# Substitutions in a nanobody designed against a bacterial DsrE family protein

The target was a bacterial protein of the DsrE family, or possibly one domain of it.

Target sequence: MKKVAIFVHAGENELGRAVHGLLYAQEIHEAGGEVKLIFDGQGTLWIPRFEDPSHPMNPLYKKVKDLGVIEACEYCAGAFGAKEDIQKASIASVNEYEGHASIAKLISEDYQIITL

The binder was a nanobody (VHH), a single antibody domain whose framework supports three variable loops, CDR1 to CDR3.

Starting binder sequence: ELQLVESGGGLVQAGGSLTVSCAASGRISGIFVMGWSRQAPGKERELVAGILNSGYTTYADTVKGRFTISRDNAKNTLYLQMNSLKPEDTAMYYCAAALDDPNEPEEVYWGQGTQVTVSG

Folding the sequences together gives this model.
């Protein structure tokens, strides 16, 4: 079984890159893979945007969210002002290395890393 | 700026079919995703269908199997074919679009809406 961690760093001007995070996560899950979709850096701002039920990507976002694979960097969510929105959305925050997701832990657990 | 104009709404009997359209003009370059939302009286607006520029489509569970979203890129027009219509599908239907433009933060553009009324 493949294990993949997808980091979304895409800023708010990079809708296509952020959406590909959702698409990759869905495809890997459908193929029987284990996937984490981690919104990191400025990418944490995509969670409140996609949580808007009127956003055109909301249906795809909700499907991926319902898989339980979405996480957010705790430090970055705070730094970019998305922390409250991420908590309201019940998205898991990760803080395993200096307030961030731990890349080394993921690698040691045999995750392949994709960055967007 | 990007403009979205819906058309094709009207009165339809329950069990009937209707197609609504959305014409995009202006800043049509870079449209990444389009979708249809609806708002019934006294309810919040909800997304019913979306389509990426790649052709990938998504649907709300309440319309899956009955509604089909499609896009004619040559005409820059989005369609929603609605079949097996029910009174609960009665709503103002809005077209939405978002651009993938590296020079600007993401913004969702909206049309003015077209009324669909299902009687019966």
């Amino acid at each position: 079984m493949k294990k993949v961690a997808i980091f979304v760093h895409a800023g708010e001007n990079e809708l296509g890159r952020a959406v590909h995070g959702l698409l990759y996560a869905q495809e890997i899950h459908e193929a029987g893979g284990e996937v984490k979709l981690i919104f990191d850096g400025q990418g944490t701002l995509w969670i409140p945007r996609f949580e808007d039920p009127s956003h055109p990507m909301n249906p795809l976002y909700k499907k991926v969210k319902d898989l339980g694979v979405i996480e957010a960097c705790e430090y970055c969510a705070g730094a970019f002002g998305a922390k409250e929105d991420i908590q309201k959305a019940s998205i898991a925050s990760v803080n395993e290395y200096e307030g961030h997701a731990s890349i080394a832990k993921l690698i040691s657990e045999d995750y392949q890393i994709i960055t967007l | 700026e990007l403009q979205l104009v819906e058309s094709g709404g009207g009165l339809v009997q329950a069990g009937g079919s209707l197609t609504v359209s959305c014409a995009a003009s202006g800043r049509i370059s870079g449209i990444f995703v389009m979708g249809w939302s609806r708002q019934a009286p006294g309810k919040e607006r909800e997304l019913v269908a979306g389509i990426l520029n790649s052709g990938y489509t998504t649907y709300a569970d309440t319309v899956k199997g009955r509604f089909t979203i499609s896009r004619d890129n040559a005409k820059n027009t989005l369609y929603l074919q609605m079949n097996s219509l029910k009174p609960e599908d009665t709503a103002m239907y809005y077209c939405a679009a978002a651009l993938d433009d590296p020079n600007e933060p993401e913004e969702v553009y909206w049309g003015q809406g077209t009324q669909v009324t299902v009687s019966g």

Residues are numbered sequentially along each chain, rather than by an antibody convention. The site on the target combined helical residues (Leu15, Gly16, Val19, Leu23, Gln26, Trp46, Arg49, Met57, Pro59, Leu60 and Lys63) with two loop segments, Glu12 to Glu14 and Pro53 to Pro56.

Each step applied one or two substitutions to the best design so far. All structures and binding changes came from a computational assessment of predicted interfaces, and none was measured.

Step 1. The variant carrying p.Thr58Tyr and p.Pro102Thr was predicted to bind far more avidly than the starting design. In CDR2, Thr58 had touched only the target's Leu60, whereas tyrosine lay against Met57, Pro59 and Leu60 and hydrogen-bonded to the backbone of Pro56. In CDR3, Thr102 kept a hydrogen bond to the target's Asn13 and added one between the two backbones, plausibly because threonine has the amide hydrogen that proline lacks. Their contributions could not be separated here, and both substitutions were carried forward.

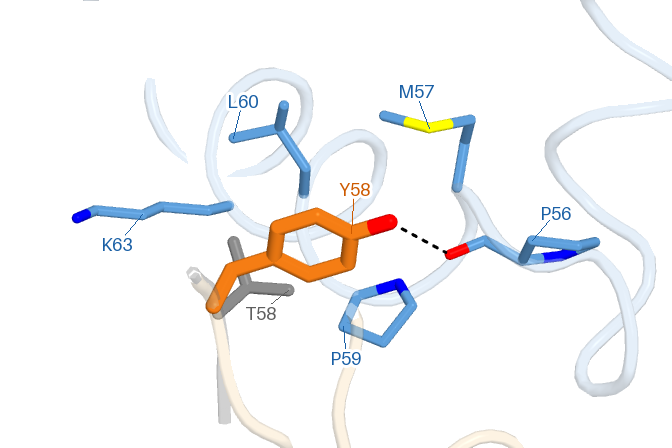
The p.Thr58Tyr substitution, with the old side chain in gray, the new one in orange, and target residues Pro56, Met57, Pro59, Leu60 and Lys63 in blue. Dashes in these pictures mark polar contacts in a single prediction; the text follows the consensus of the predictions, so the two can differ.

Step 2. Placing p.Tyr58Ile and p.Val108His on the binder sent predicted binding sharply down from the best design so far. Ile58 still met the target's Met57 and Pro59 but lost Leu60 and the hydrogen bond to Pro56. His108 gained packing and a hydrogen bond with the target's His55, while the binder's framework residues Arg45 and Leu47 lost contacts along that same loop. Either substitution could have been responsible, and neither was kept.

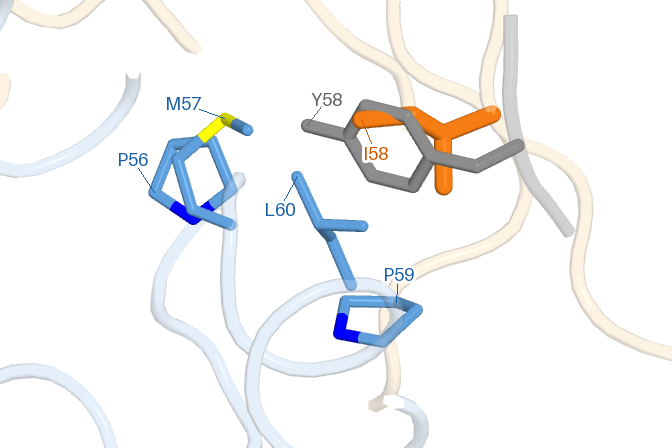
The p.Tyr58Ile substitution beside target residues Pro56, Met57, Pro59 and Leu60.

Step 3. Applied to this binder, p.Glu107Lys yielded a design predicted to be about equivalent to the best so far. Both side chains at this CDR3 position only grazed the target's Arg49, which may explain why reversing the charge mattered so little. Glu107 stayed.

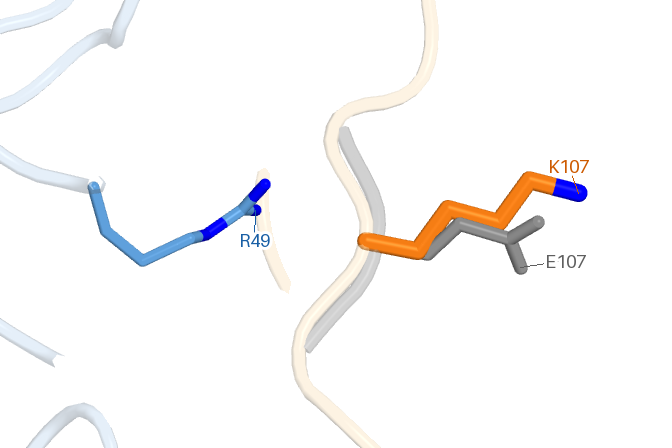
The p.Glu107Lys substitution with target residue Arg49.

Step 4. With p.Tyr58Ala, modelled binding weakened greatly. Alanine remained against the target's Pro59 and Leu60 but could neither reach Met57 nor hydrogen-bond to Pro56. Contacts also shifted elsewhere, with the binder's Leu47 leaving the target's His55 and Pro56 for Asn58. This single substitution suggested that the large phenolic side chain was important, and Tyr58 was retained.

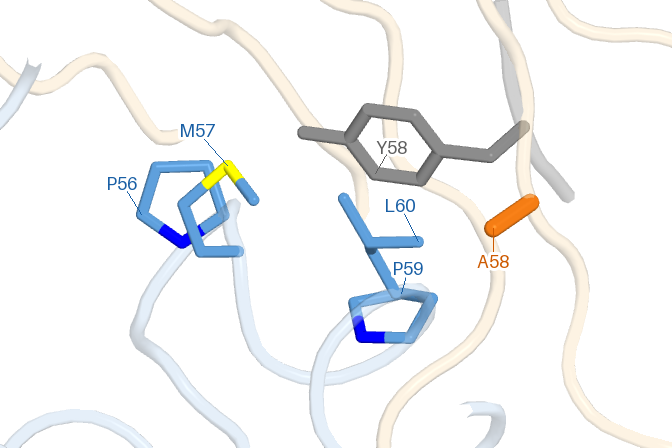
The p.Tyr58Ala substitution with target residues Pro56, Met57, Pro59 and Leu60.

Step 5. The p.Tyr56Ser variant's affinity was estimated to be much lower than that of the best design so far. Tyr56, in CDR2, had rested on the target's Leu23 and Leu60 and hydrogen-bonded to Gln26, whereas serine made no lasting contact. Serine also has a hydroxyl, but without the ring it presumably could not span the gap or cover the leucines. It was discarded.

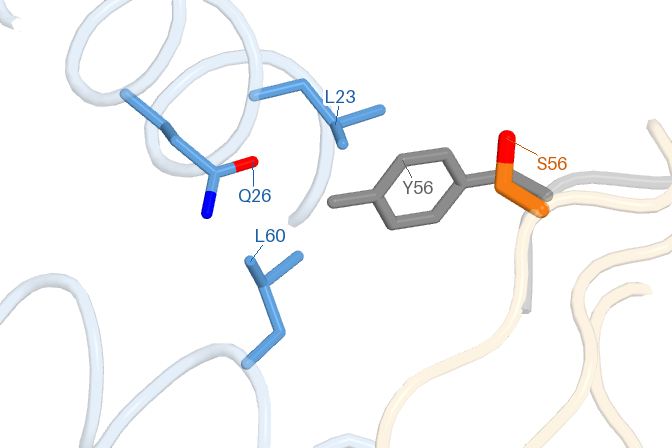
The p.Tyr56Ser substitution with target residues Leu23, Gln26 and Leu60.

Step 6. The p.Tyr58Asp variant was expected to bind far less avidly than the best design so far. Aspartate formed a salt bridge with the target's Lys63 and a hydrogen bond to the Leu60 backbone, but gave up the Pro56 bond and the packing against Met57 and Leu60. Stripping water from a carboxylate is costly, and the new polar contacts probably could not repay that on so nonpolar a patch. Tyr58 remained.

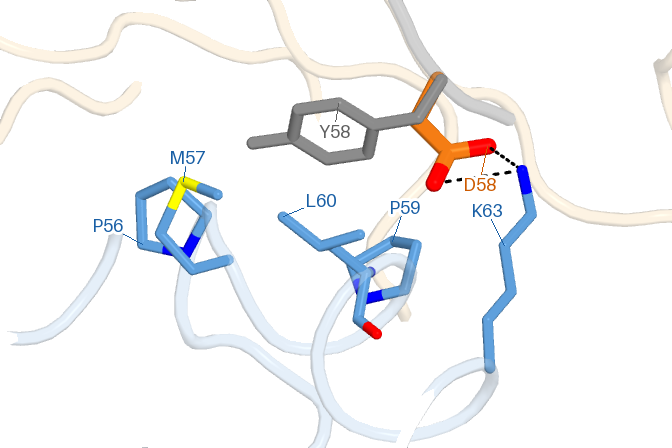
The p.Tyr58Asp substitution beside target residues Pro56, Met57, Pro59, Leu60 and Lys63.

Step 7. Introducing p.Tyr56Asn brought computed binding far below that of the best design so far. Like serine, asparagine held none of tyrosine's contacts with the target's Leu23, Gln26 and Leu60. A short polar group again seemed unable to stand in for the ring's reach and nonpolar surface, and Tyr56 was kept.

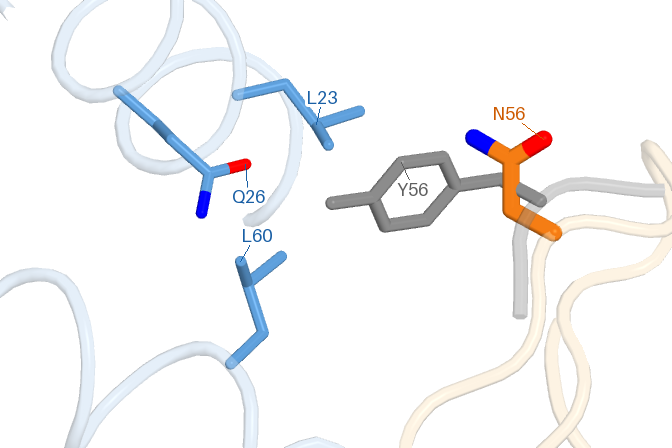
The p.Tyr56Asn substitution with target residues Leu23, Gln26 and Leu60.

Step 8. Together, p.Tyr56Val and p.Glu107Trp yielded a binder predicted to be much looser. The variant could not be placed reliably on the target, so there were no new contacts to interpret. Losing tyrosine's hold on the target's Leu23, Gln26 and Leu60 would fit steps 5 and 7, but the bulky tryptophan might also have contributed. Both were dropped.

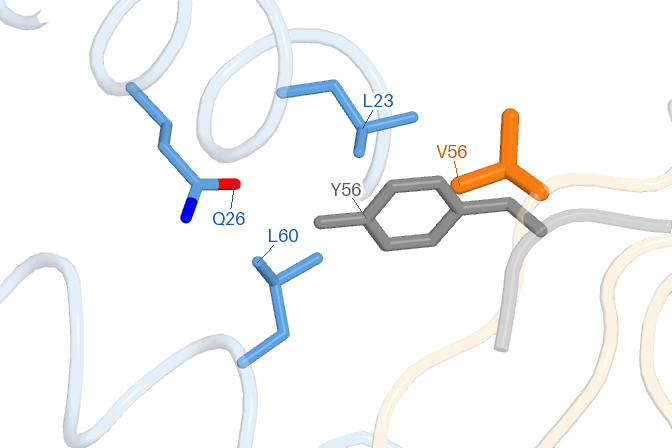
The p.Tyr56Val substitution with target residues Leu23, Gln26 and Leu60.

Step 9. With p.Val108Ile, predicted binding improved. In the best design so far, this CDR3 valine had touched only the target's Pro56, while isoleucine reached both His55 and Pro56. One extra carbon probably filled the space against this loop more fully while keeping the side chain branched and nonpolar. Ile108 was carried forward.

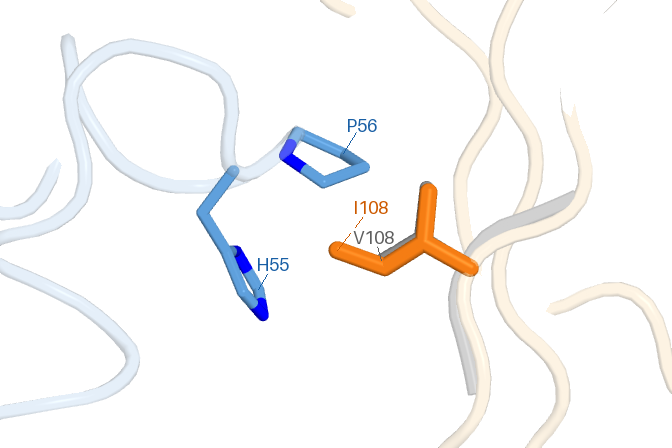
The p.Val108Ile substitution beside target residues His55 and Pro56.

Step 10. The affinity of the p.Ile108His variant was estimated to be far lower than that of the best design so far. Histidine lay against the target's His55 and Pro56 just as isoleucine had, so the contacts alone did not explain the loss. A flat, polar ring may have suited the space less well than an aliphatic group. Ile108 stayed.

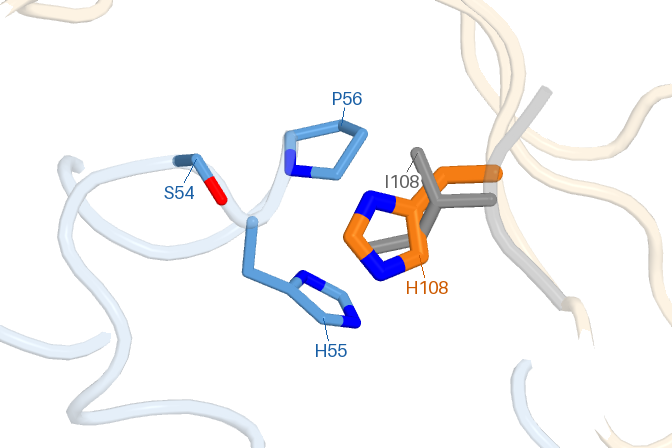
The p.Ile108His substitution with target residues Ser54, His55 and Pro56.

Step 11. The p.Leu99Tyr variant was predicted to bind more avidly than the best design so far. Leucine and tyrosine each merely brushed the target's Leu15, so direct contact offered no explanation. Farther along CDR3, Thr102 gained a backbone-to-backbone hydrogen bond with the target's Asn13, one also seen in step 1, and Asp101 came near the target's similarly charged Glu14. An indirect effect on the loop's shape was possible. Tyr99 was adopted.

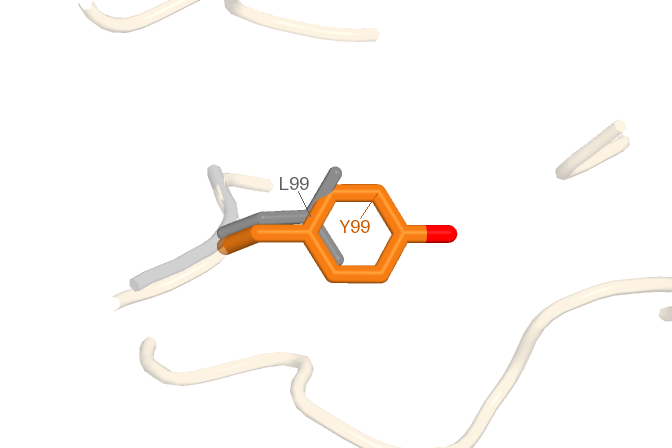
The p.Leu99Tyr substitution, with no target residue near enough to be drawn.

Step 12. Making p.Asp100His and p.Ile108Thr on the binder lowered modelled binding steeply. His100 still hydrogen-bonded to the backbone of the target's Leu15 and Gly16, now through its own backbone, but the neighboring Asp101 lost its backbone bond to the target's Asn13. The smaller, more polar Thr108 kept the target's Pro56 and lost His55. The cost could not be assigned to either substitution, and neither was retained.

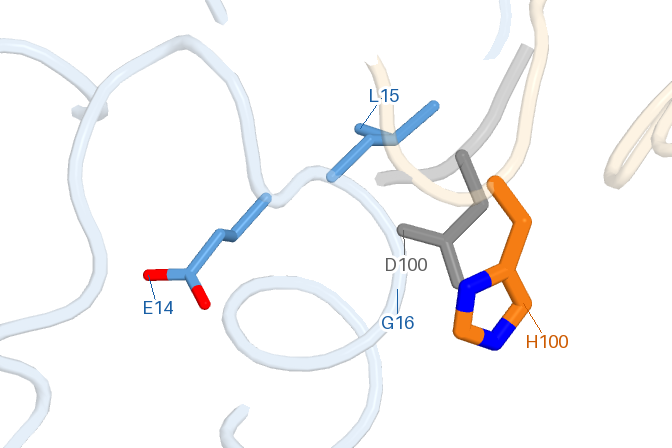
The p.Asp100His substitution beside target residues Glu14, Leu15 and Gly16.

Step 13. Applying p.Tyr59Trp yielded a binder computed to be on a par with the best design so far. The binder's Tyr59 had scarcely met the target's Pro59. Trp59 made a backbone hydrogen bond to the target's Lys63, and the binder's Lys64 no longer sat near that positive charge. These seemingly helpful changes brought no clear benefit, and Tyr59 remained.

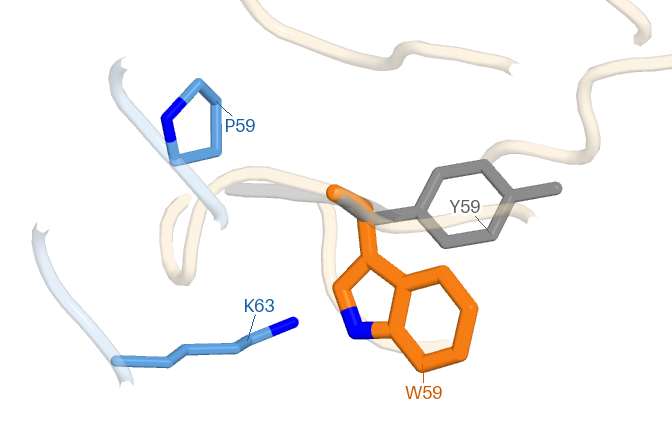
The p.Tyr59Trp substitution with target residues Pro59 and Lys63.

Step 14. With p.Tyr58Leu, predicted binding weakened. Leucine preserved the packing against the target's Met57, Pro59 and Leu60 but lost both packing and the hydrogen bond at Pro56, and the binder's Tyr56 lost touch with the target's Leu60. The penalty was milder than those seen earlier for alanine and aspartate, suggesting that nonpolar bulk supplied part of what tyrosine offered. Leucine was not kept.

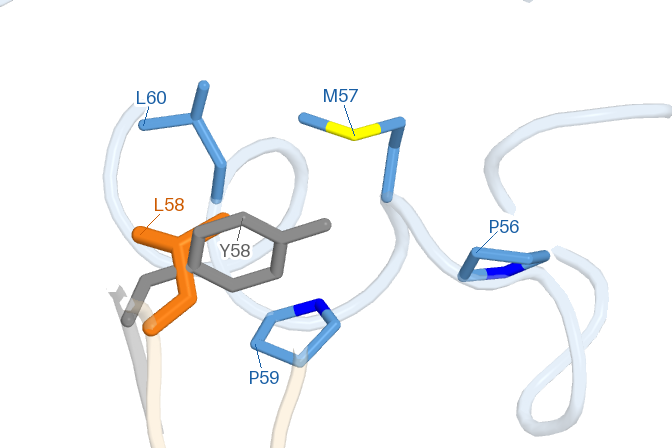
The p.Tyr58Leu substitution beside target residues Pro56, Met57, Pro59 and Leu60.

Step 15. The p.Asp100Val variant's estimated affinity was lower than that of the best design so far. Aspartate had hydrogen-bonded to the backbone of the target's Leu15 and Gly16 at the start of a helix, where exposed amide groups often welcome a carboxylate. Valine, like histidine before it, bonded there only through its backbone, and the binder's Asp101 again lost its bond to the target's Asn13. Asp100 probably helped to seat the loop, and it stayed.

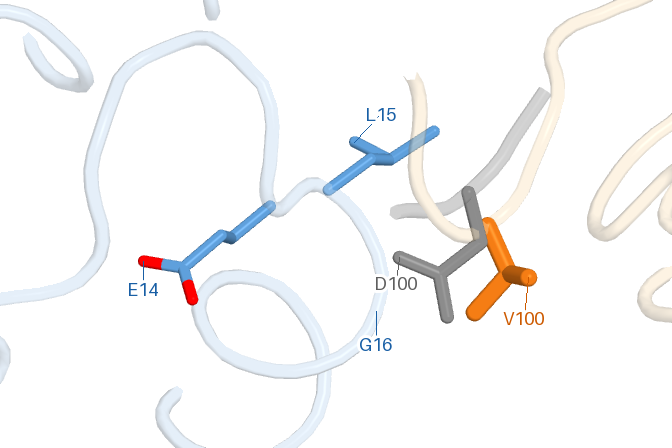
The p.Asp100Val substitution with target residues Glu14, Leu15 and Gly16.

Step 16. The p.Glu106Asn variant was expected to bind less avidly than the best design so far. Glu106 had formed a salt bridge with the target's Arg49, hydrogen-bonded to Glu12, Arg49 and His55, and leaned on Trp46 and His55. Asparagine only rested against Arg49, and the binder's Asp101 and Thr102 each lost a backbone bond to the target's Asn13. Glutamate's length and charge appeared to anchor CDR3, and it was retained.

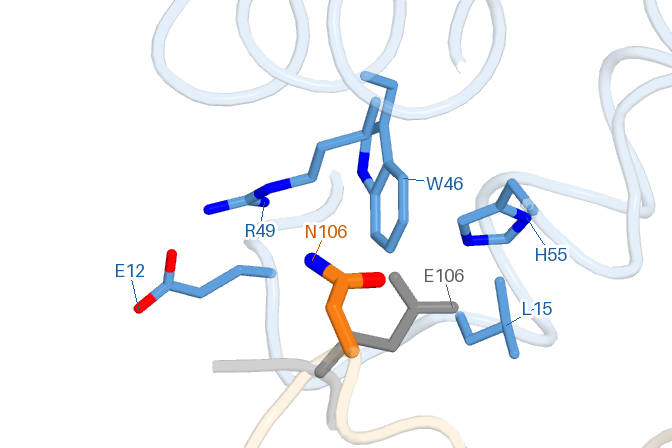
The p.Glu106Asn substitution among target residues Glu12, Leu15, Trp46, Arg49 and His55.

Step 17. Placing p.Thr102Ile on the binder left predicted binding essentially flat. Isoleucine kept one of threonine's two hydrogen bonds to the target's Asn13 and added packing against Glu14. The binder's Asp101 and Glu106 each lost a backbone bond, but Asp101 also escaped the negative charge of the target's Glu14. Gains and losses may have cancelled, and Thr102 stayed.

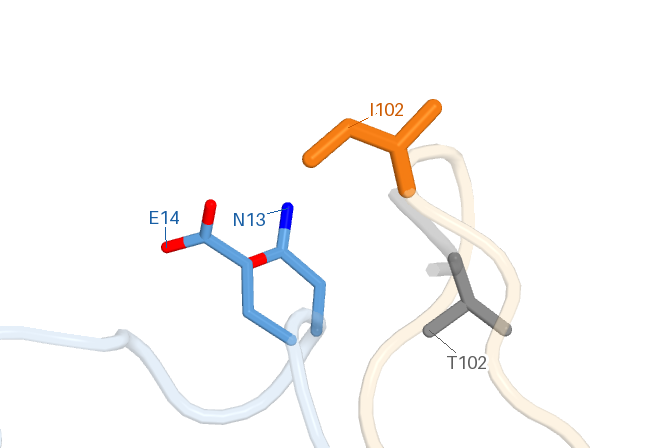
The p.Thr102Ile substitution beside target residues Asn13 and Glu14.

Step 18. Applied together, p.Val33Met and p.Ile108Asp yielded a binder predicted to be far looser. Val33, in CDR1, had sat against the target's Pro56 and Met57, and Ile108 against its His55 and Pro56. No trustworthy arrangement of the new complex emerged. Crowding by methionine and burial of aspartate's charge were both plausible causes, but neither was tested alone. Both substitutions were discarded.

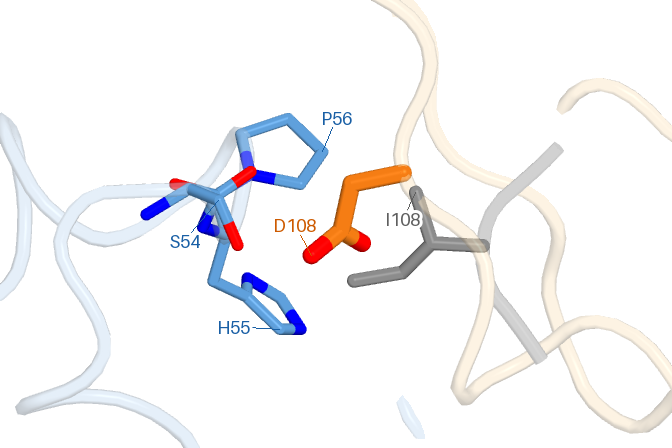
The p.Ile108Asp substitution with target residues Ser54, His55 and Pro56.

The best design overall was the one reached in step 11, carrying p.Thr58Tyr, p.Leu99Tyr, p.Pro102Thr and p.Val108Ile. It was predicted to bind far better than the starting design, and its interface was modelled with confidence.

Final binder sequence: ELQLVESGGGLVQAGGSLTVSCAASGRISGIFVMGWSRQAPGKERELVAGILNSGYTYYADTVKGRFTISRDNAKNTLYLQMNSLKPEDTAMYYCAAAYDDTNEPEEIYWGQGTQVTVSG

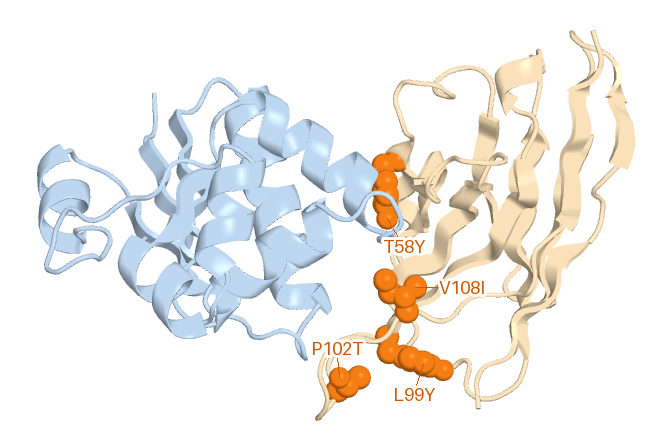
The whole final complex, with the target in pale blue, the binder in pale orange and the side chains that differ from the start as orange spheres.

Against this target, the predictions favored tyrosines at binder positions 56 and 58, each combining broad nonpolar packing with a hydrogen bond. Tyr56 covered the target's Leu23 and Leu60 while reaching Gln26, and Tyr58 covered its Met57, Pro59 and Leu60 while bonding to the Pro56 backbone. In CDR3, they favored aspartate at 100 for the target's Leu15 and Gly16 backbone, glutamate at 106 for its Arg49 and His55, and isoleucine at 108 against its His55 and Pro56. Tyrosine was preferred to leucine at 99 for reasons the contacts left unclear. The binder's Phe32, Val33, Leu47 and Leu52 supplied further nonpolar packing, although none was varied alone, and positions 59, 102 and 107 tolerated the single substitutions tried.

The predictions argued against shortening either interface tyrosine, especially to a small or polar residue, removing the carboxylate at 100 or 106, and putting histidine at 108. Threonine and aspartate at 108 also fared poorly, but only alongside other substitutions. A new salt bridge or hydrogen bond was no guarantee of better predicted binding, particularly when it came at the expense of nonpolar packing.